# A minibinder for a Sphingomonas ATPase

Our target was an ATPase from Sphingomonas, possibly just one domain of it.

Target sequence: MGHIRFGSDQAVLAVVQGDRTDSVSRVILATPRTLFRTFMDAEMLASWRTPDEMTSRISHFEPSVGGGYSMLLRHGQDAPPTAGRTRTREDEIEVRFITLLPDELVVEEVHFLSLDPAFAEPMMLTTRLEPTRDGTKVTLTVSNVPSVMPADDHHDRLAAALRSLARLTE

Starting binder sequence: MRRLRIRLTPEEAEAAREFFEEELEDLREYREALARLLERADPGDRRAIKALIDATNDMMGEVVRPAHRVLAGSRR

The two are predicted to dock like this:
Amino acid sequence: MGHIRFGSDQAVLAVVQGDRTDSVSRVILATPRTLFRTFMDAEMLASWRTPDEMTSRISHFEPSVGGGYSMLLRHGQDAPPTAGRTRTREDEIEVRFITLLPDELVVEEVHFLSLDPAFAEPMMLTTRLEPTRDGTKVTLTVSNVPSVMPADDHHDRLAAALRSLARLTE
Amino acid sequence: MRRLRIRLTPEEAEAAREFFEEELEDLREYREALARLLERADPGDRRAIKALIDATNDMMGEVVRPAHRVLAGSRR
């Protein structure tokens, strides 16, 4: 992405942000009720939302519409110091629950705690649970994804989260 | 909350950004100090220290959200 030495150009680039939507899905061998419950417990949520190579802490956990949680994700010590969206090797995230429809739909408004203009607008993370004959089709859709987040990497991270969710619930 | 419509010069916007960054870094240092205190805390104190860490995270969000609105207004 542009390394900015431009005063006015930096402001223009900060305004031009991606409105990309990234989406992945997976059929998981669990009921929608079992899957929905993983959002209602901080330890369960952290376990599948945290990539295997990272650690996390969820705090201020209030699983109701208008509530939310704070999440700190840390990369391992062998990761480069530039890993992390908010600080060295860290992603500091504040999440608000916009929609909680039991066993059907969770909508989360995701804010990075960063003043980088690339993260000025929240991302919207939608989790849809659709019963199938053999399980539940779980779809993660993230809208307002900043262009600074490479699509292939973000898709891989979302797919890994669904693999972790399957491990947790199957 | 009422939308802030502030028109800042580029220099004023940069000063505001630096101010918000300093506020966030102060809160992170406080949180780090609390985390170190938690490592050494007696079991009876751990809940209170965790609550202070949670409150500090909340305060950081209260800095970041208005800051983006102020800085976005300067871009318009």
């Amino acid at each position: 992405m542009g390394h900015i030495r431009f005063g006015s150009d930096q402001a223009v680039l900060a305004v031009v942000q991606g409105d990309r939507t990234d989406s992945v899905s997976r059929v998981i061998l669990a009921t929608p009720r079992t899957l929905f419950r993983t959002f209602m417990d901080a330890e369960m949520l952290a376990s599948w939302r945290t990539p295997d190579e990272m650690t996390s802490r969820i705090s201020h956990f209030e699983p109701s519409v208008g509530g939310g949680y704070s999440m700190l994700l840390r990369h391992g010590q062998d990761a480069p110091p530039t890993a992390g969206r908010t600080r060295t090797r860290e992603d500091e995230i504040e999440v608000r629950f916009i929609t909680l429809l039991p066993d059907e739909l969770v909508v989360e408004e995701v804010h990075f705690l960063s003043l980088d203009p690339a993260f000025a607008e929240p991302m919207m993370l939608t989790t849809r649970l659709e019963p199938t004959r053999d399980g539940t089709k779980v779809t993660l859709t993230v809208s307002n994804v900043p262009s600074v987040m490479p699509a292939d990497d973000h898709h891989d991270r979302l797919a890994a989260a669904l693999r972790s969710l399957a491990r947790l619930t199957e | 909350m009422r939308r802030l419509r502030i028109r800042l010069t580029p220099e004023e916007a940069e000063a505001a950004r630096e101010f918000f960054e300093e506020e966030l870094e102060d809160l992170r240092e406080y949180r780090e100090a609390l985390a170190r205190l938690l490592e050494r805390a007696d079991p009876g104190d751990r809940r209170a220290i965790k609550a202070l860490i949670d409150a500090t995270n909340d305060m950081m969000g209260e800095v970041v959200r208005p800051a983006h609105r102020v800085l976005a207004g300067s871009r318009r």

Nothing here was measured at the bench: all structures and effects on binding are computed predictions.

## The binder's two helices and its tail

We began with E29R + R75Q, in the binder's first helix and its tail. The starting design had no reliable placement on the target, so neither old residue had a known partner. The variant scored about level with the start, remained unplaced and was set aside.

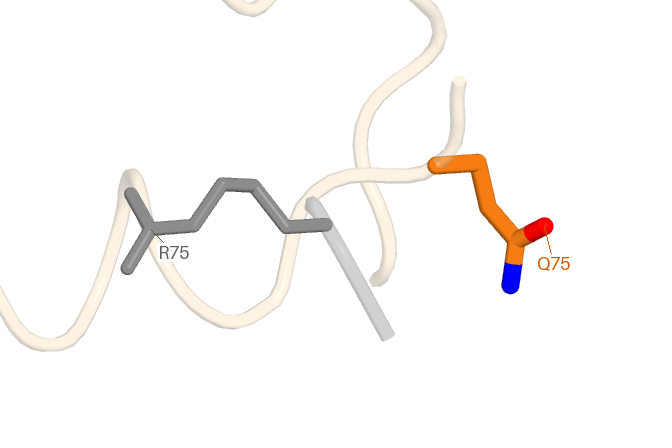
R75Q has no target residue near enough to draw; in these close-ups, old side chains are gray, new ones orange and target residues blue. In every panel, a dashed line is a polar contact in that particular model; some don't hold up in repeat predictions, and the text doesn't count them.

Next came E21D + V64G, one replacement in each helix, again at residues with no assignable contacts. This pair was predicted to diminish binding. No clear pose emerged, although glycine's tendency to loosen a helix may have contributed.

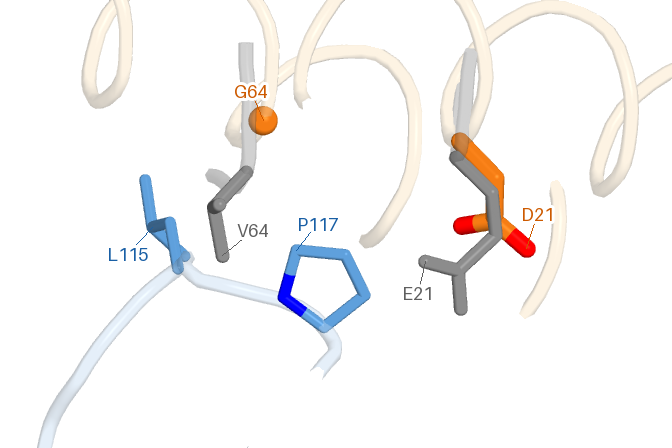
V64G and E21D are shown with target Leu115 and Pro117, the old binder overlaid on the new pose.

A35G + N57T + R75Q changed both helices and the tail, where the old partners were likewise unknown. Predicted binding was essentially unchanged. The placement stayed uncertain, and we kept the starting design.

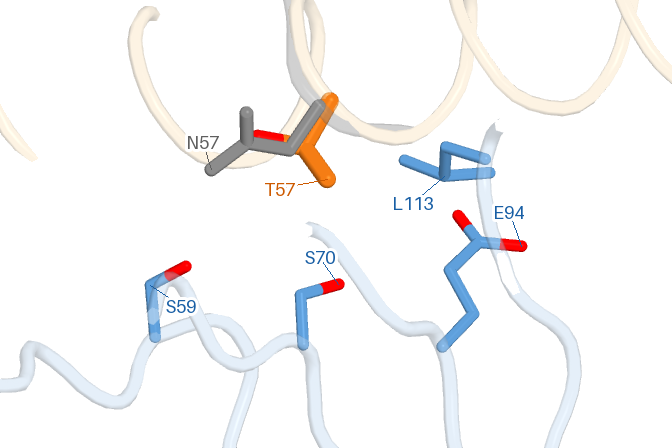
N57T is shown with target Ser59, Ser70, Glu94 and Leu113.

F20K + R75E put a charge in place of an aromatic ring in helix 1 and reversed a charge in the tail, neither at a known contact. It scored below the start. Losing a large hydrophobic group might have unsettled the fold, but there was no dependable interface to inspect.

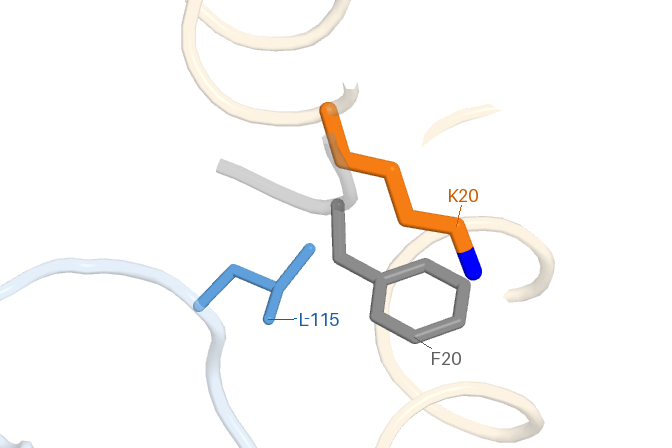
F20K is shown with target Leu115, the old binder overlaid on the new pose.

With L24A + R28N, two helix 1 residues without established partners became shorter. The prediction was for diminished binding. This variant also failed to settle on the target, leaving the cause open.

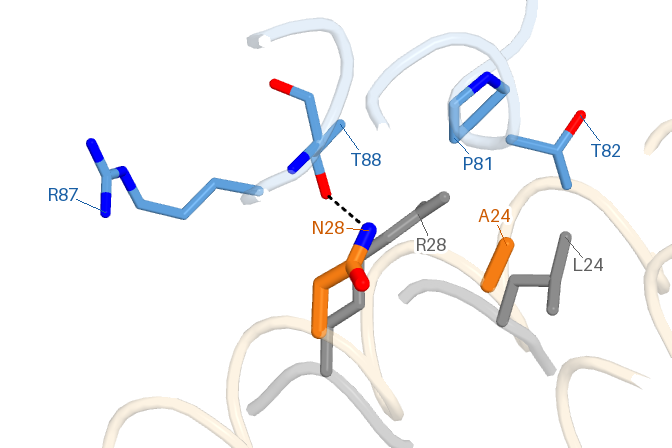
R28N and L24A are shown with target Pro81, Thr82, Arg87 and Thr88, the old binder overlaid on the new pose.

D54A + P66E replaced an aspartate and a proline in helix 2, neither with a defined contact. The pair was predicted to boost binding and became the best design so far. Now we had a credible pose, with binder Ala54 resting against target His60 and binder Glu66 making no lasting contact. Removing proline may have regularized the helix, while alanine offered a small, uncharged surface. We could not separate the two effects.

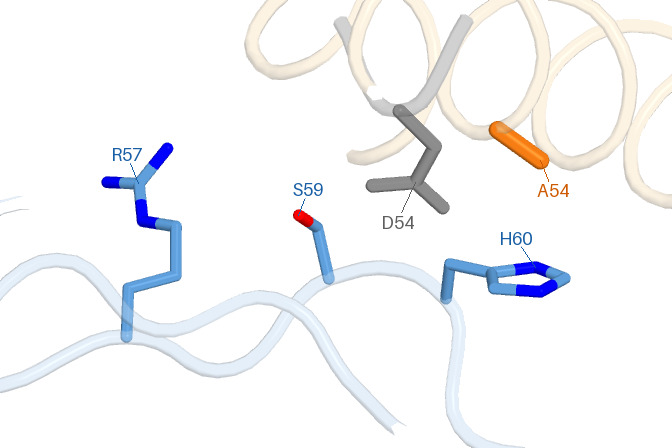
D54A is shown with target Arg57, Ser59 and His60.

## The target loop around Leu115

V64A trimmed a helix 2 valine that lay against target Leu113 and Leu115. It scored far below the best design so far, and the pose became unreliable. Because this replacement came alone, we could assign the loss to it. Alanine was probably too small to cover the two leucines and shield them from water.

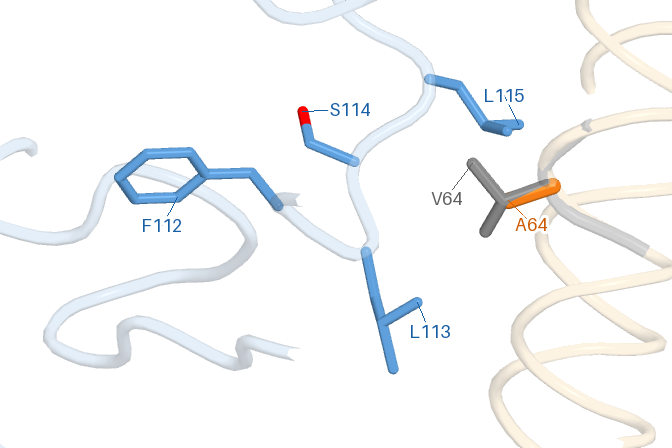
V64A is shown with target Phe112, Leu113, Ser114 and Leu115, the variant overlaid on the earlier pose.

Then came L24F + E25P + I53V. In helix 1, Leu24 touched target Leu115 and Glu25 formed a salt bridge with target Arg87; in helix 2, Ile53 grazed target Ser59. Predicted binding diminished sharply, and no trustworthy pose remained. Proline was a natural suspect, since it removes the charge and interrupts a helix's hydrogen bonding, but the other replacements could have shared the blame.

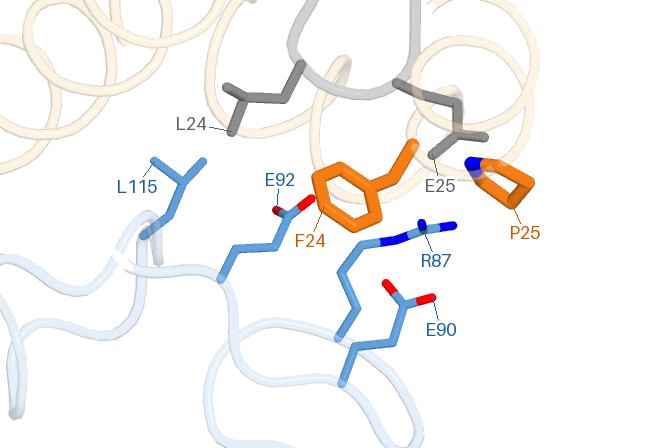
L24F and E25P are shown with target Arg87, Glu90, Glu92 and Leu115, the variant overlaid on the earlier pose.

H68A removed a helix 2 ring that hydrogen-bonded to the backbone of target Ser114 and leaned on target Leu115 and Ala120. This variant scored below the best design so far. Its placement became uncertain, plausibly because alanine could supply neither the hydrogen bond nor the ring's broad surface.

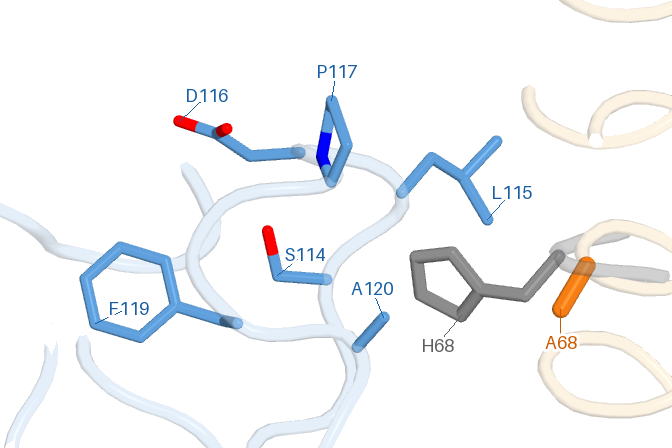
H68A is shown with the target loop, including Ser114, Leu115 and Ala120, the variant overlaid on the earlier pose.

E21I + I53T + H68V changed that histidine again, along with binder Glu21, which lay against target Leu115, and binder Ile53, at the edge of target Ser59. The combination was predicted to diminish binding greatly. Again the pose was lost. Valine, like alanine, has no side-chain hydrogen bond to offer, though we could not pin the whole drop on it.

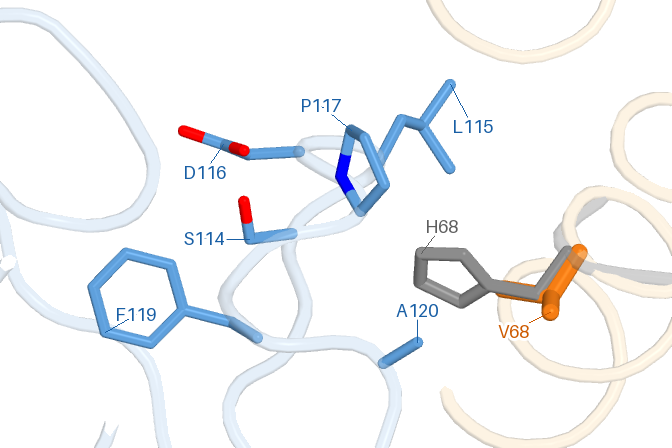
H68V is shown with the target loop, including Ser114, Leu115 and Ala120, the variant overlaid on the earlier pose.

## The strands around Glu94 and the neighboring loops

N57T now returned by itself, on the design carrying D54A + P66E. Binder Asn57 hydrogen-bonded to target Ser59 and Ser70 and sat against the latter. The replacement was predicted to boost binding, and we carried it forward.

Thr57 gave up those hydrogen bonds and nestled against target Glu94. Around it, binder Arg31 switched its salt bridge from target Glu92 to Glu94, binder Ile53 took over from Ala54 against target His60, and binder Asp58 no longer sat close to the like charge of Glu94. The gain probably came from this better arrangement of neighbors. Notice that N57T had brought no apparent benefit in the earlier triple variant, so context seemed to matter.

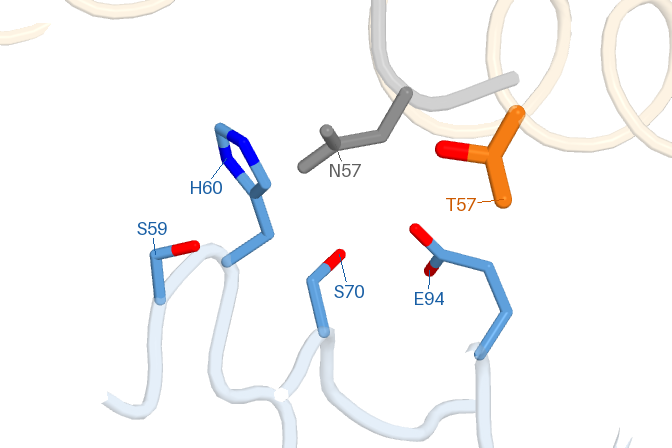
N57T is shown with target Ser59, His60, Ser70 and Glu94.

D58E + A67V enlarged two helix 2 residues: Asp58, which formed a salt bridge with target Arg96, and Ala67, which touched target Leu115. The variant scored below the best design so far.

The binder shifted. Val67 still met Leu115, but Glu58 found no stable partner, and binder Arg31 went back from target Glu94 to Glu92. Binder Arg17 reached target Leu115 and binder Ala54 regained target His60, apparently without compensating. One reading is that the branched valine pushed the helix out of position.

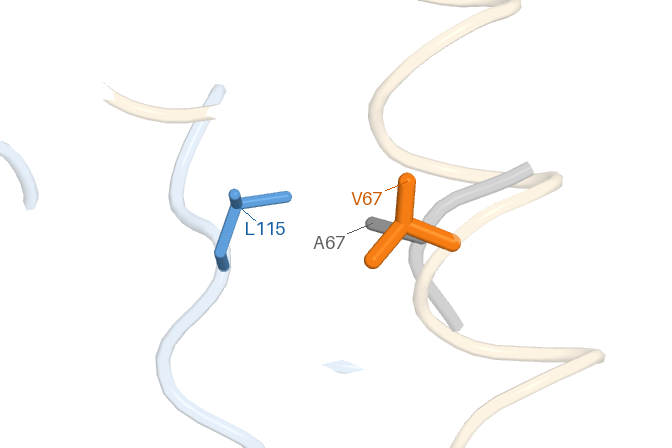
A67V is shown with target Leu115, the old binder overlaid on the new pose.

F20V + A35I + A67L involved the same alanine beside target Leu115, together with helix 1 residues Phe20 and Ala35, which only brushed target Leu115 and His60, respectively. Here the predicted loss of binding was large.

The pose moved again. Leu67 contacted Leu115, Val20 still skimmed it, and Ile35 met target Ser59. Binder Arg31 and Glu32 gained salt bridges to target Glu92 and Arg57, respectively, while binder Glu21 lost Leu115. Both larger residues at position 67 had thus accompanied a shift, suggesting limited room, although neither was tested alone.

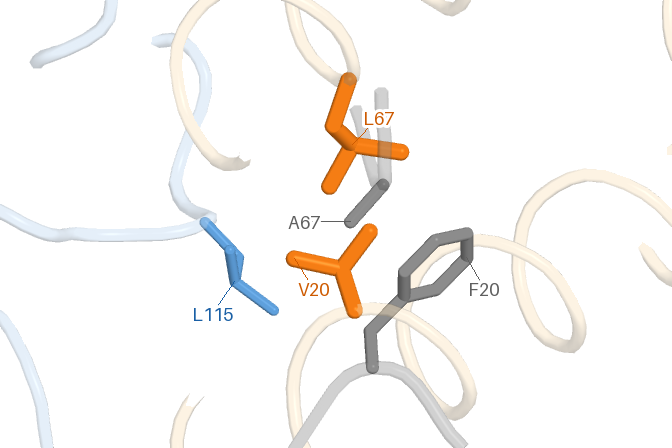
A67L and F20V are shown with target Leu115.

In D42S + D58E + G61L, the binder's Asp58 again started out paired with target Arg96. Asp42, in the loop between the helices, and Gly61, in helix 2, had no persistent target contacts. This variant scored far above the best design so far and took its place.

Leu61 now lay across target Glu94 and His111, Glu58 kept the Arg96 salt bridge, and Ser42 remained without a partner. Leucine was the likeliest contributor, filling space that glycine left empty while also favoring a helix, but no variant isolated it. We also saw that D58E, earlier part of a losing pair, could be accommodated.

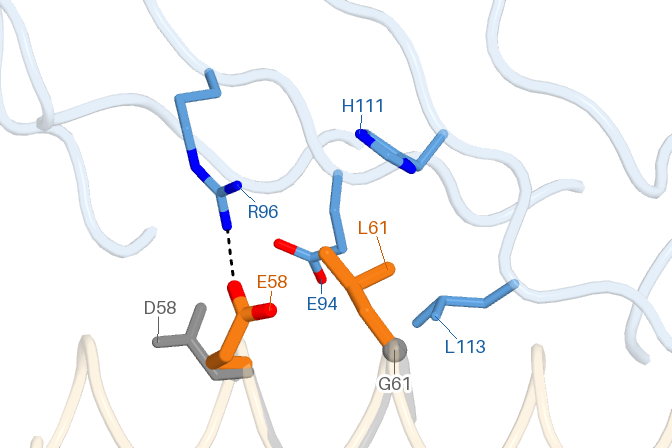
G61L and D58E are shown with target Glu94, Arg96, His111 and Leu113.

L71F + R75M altered the end of helix 2, where Leu71 lightly touched target Leu115, and the tail, where Arg75 rested on target Pro117. Predicted binding hardly moved, and we did not keep the pair. Phe71 remained peripheral, Met75 made no sustained contact, and binder Ala67 lost touch with Leu115. These outer contacts seemed to matter little.

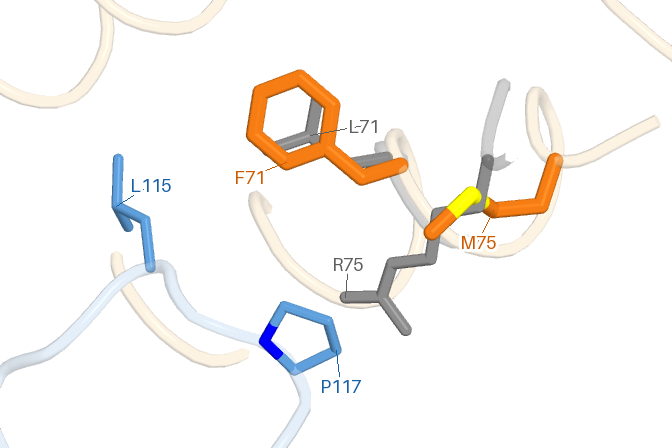
R75M and L71F are shown with target Leu115 and Pro117.

## The interface as a whole

The best design overall carried D42S + D54A + N57T + D58E + G61L + P66E. It scored far above the start and had a confidently predicted interface.

Final binder sequence: MRRLRIRLTPEEAEAAREFFEEELEDLREYREALARLLERASPGDRRAIKALIAATTEMMLEVVREAHRVLAGSRR

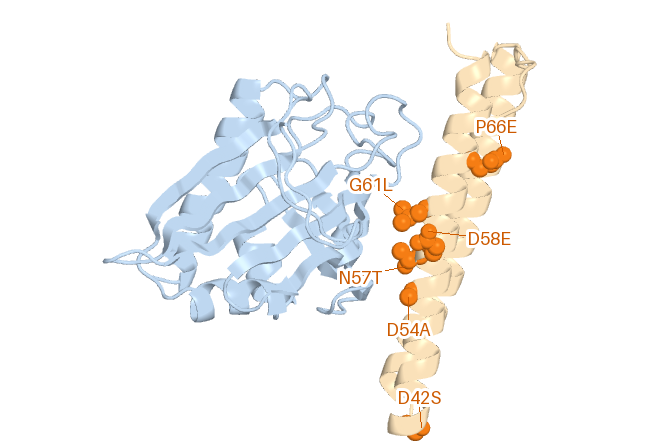
The final complex shows the target in pale blue and the binder in pale orange, with side chains that differ from the start as orange spheres.

So what did this target want? At its Leu113 to Ala120 loop, the predictions favored nonpolar cover and a hydrogen bond to the backbone. Binder Val64 covered target Leu113, and binder His68 bonded to Ser114 while touching Leu115, Asp116 and Ala120. Binder Arg17, Glu21 and a small Ala67 also surrounded Leu115.

On the target's strands, the predictions favored a compact threonine at binder position 57 against Glu94 and, less certainly, a bulky leucine at 61 across Glu94 and His111. Complementary charges framed them: binder Arg28 with target Glu92, despite the nearby like charge of target Arg87; binder Arg31 with Glu94; and an acidic residue at binder position 58 with Arg96. Arg31 also hydrogen-bonded to target His60 and Ser70, while binder Ile53 lay against His60 and binder Lys50 paired with target Glu62.

The clearest things to avoid were shrinking binder Val64 and removing the ring of His68. More tentatively, since those replacements came in groups, the predictions argued against bulk at position 67 and against proline within either helix.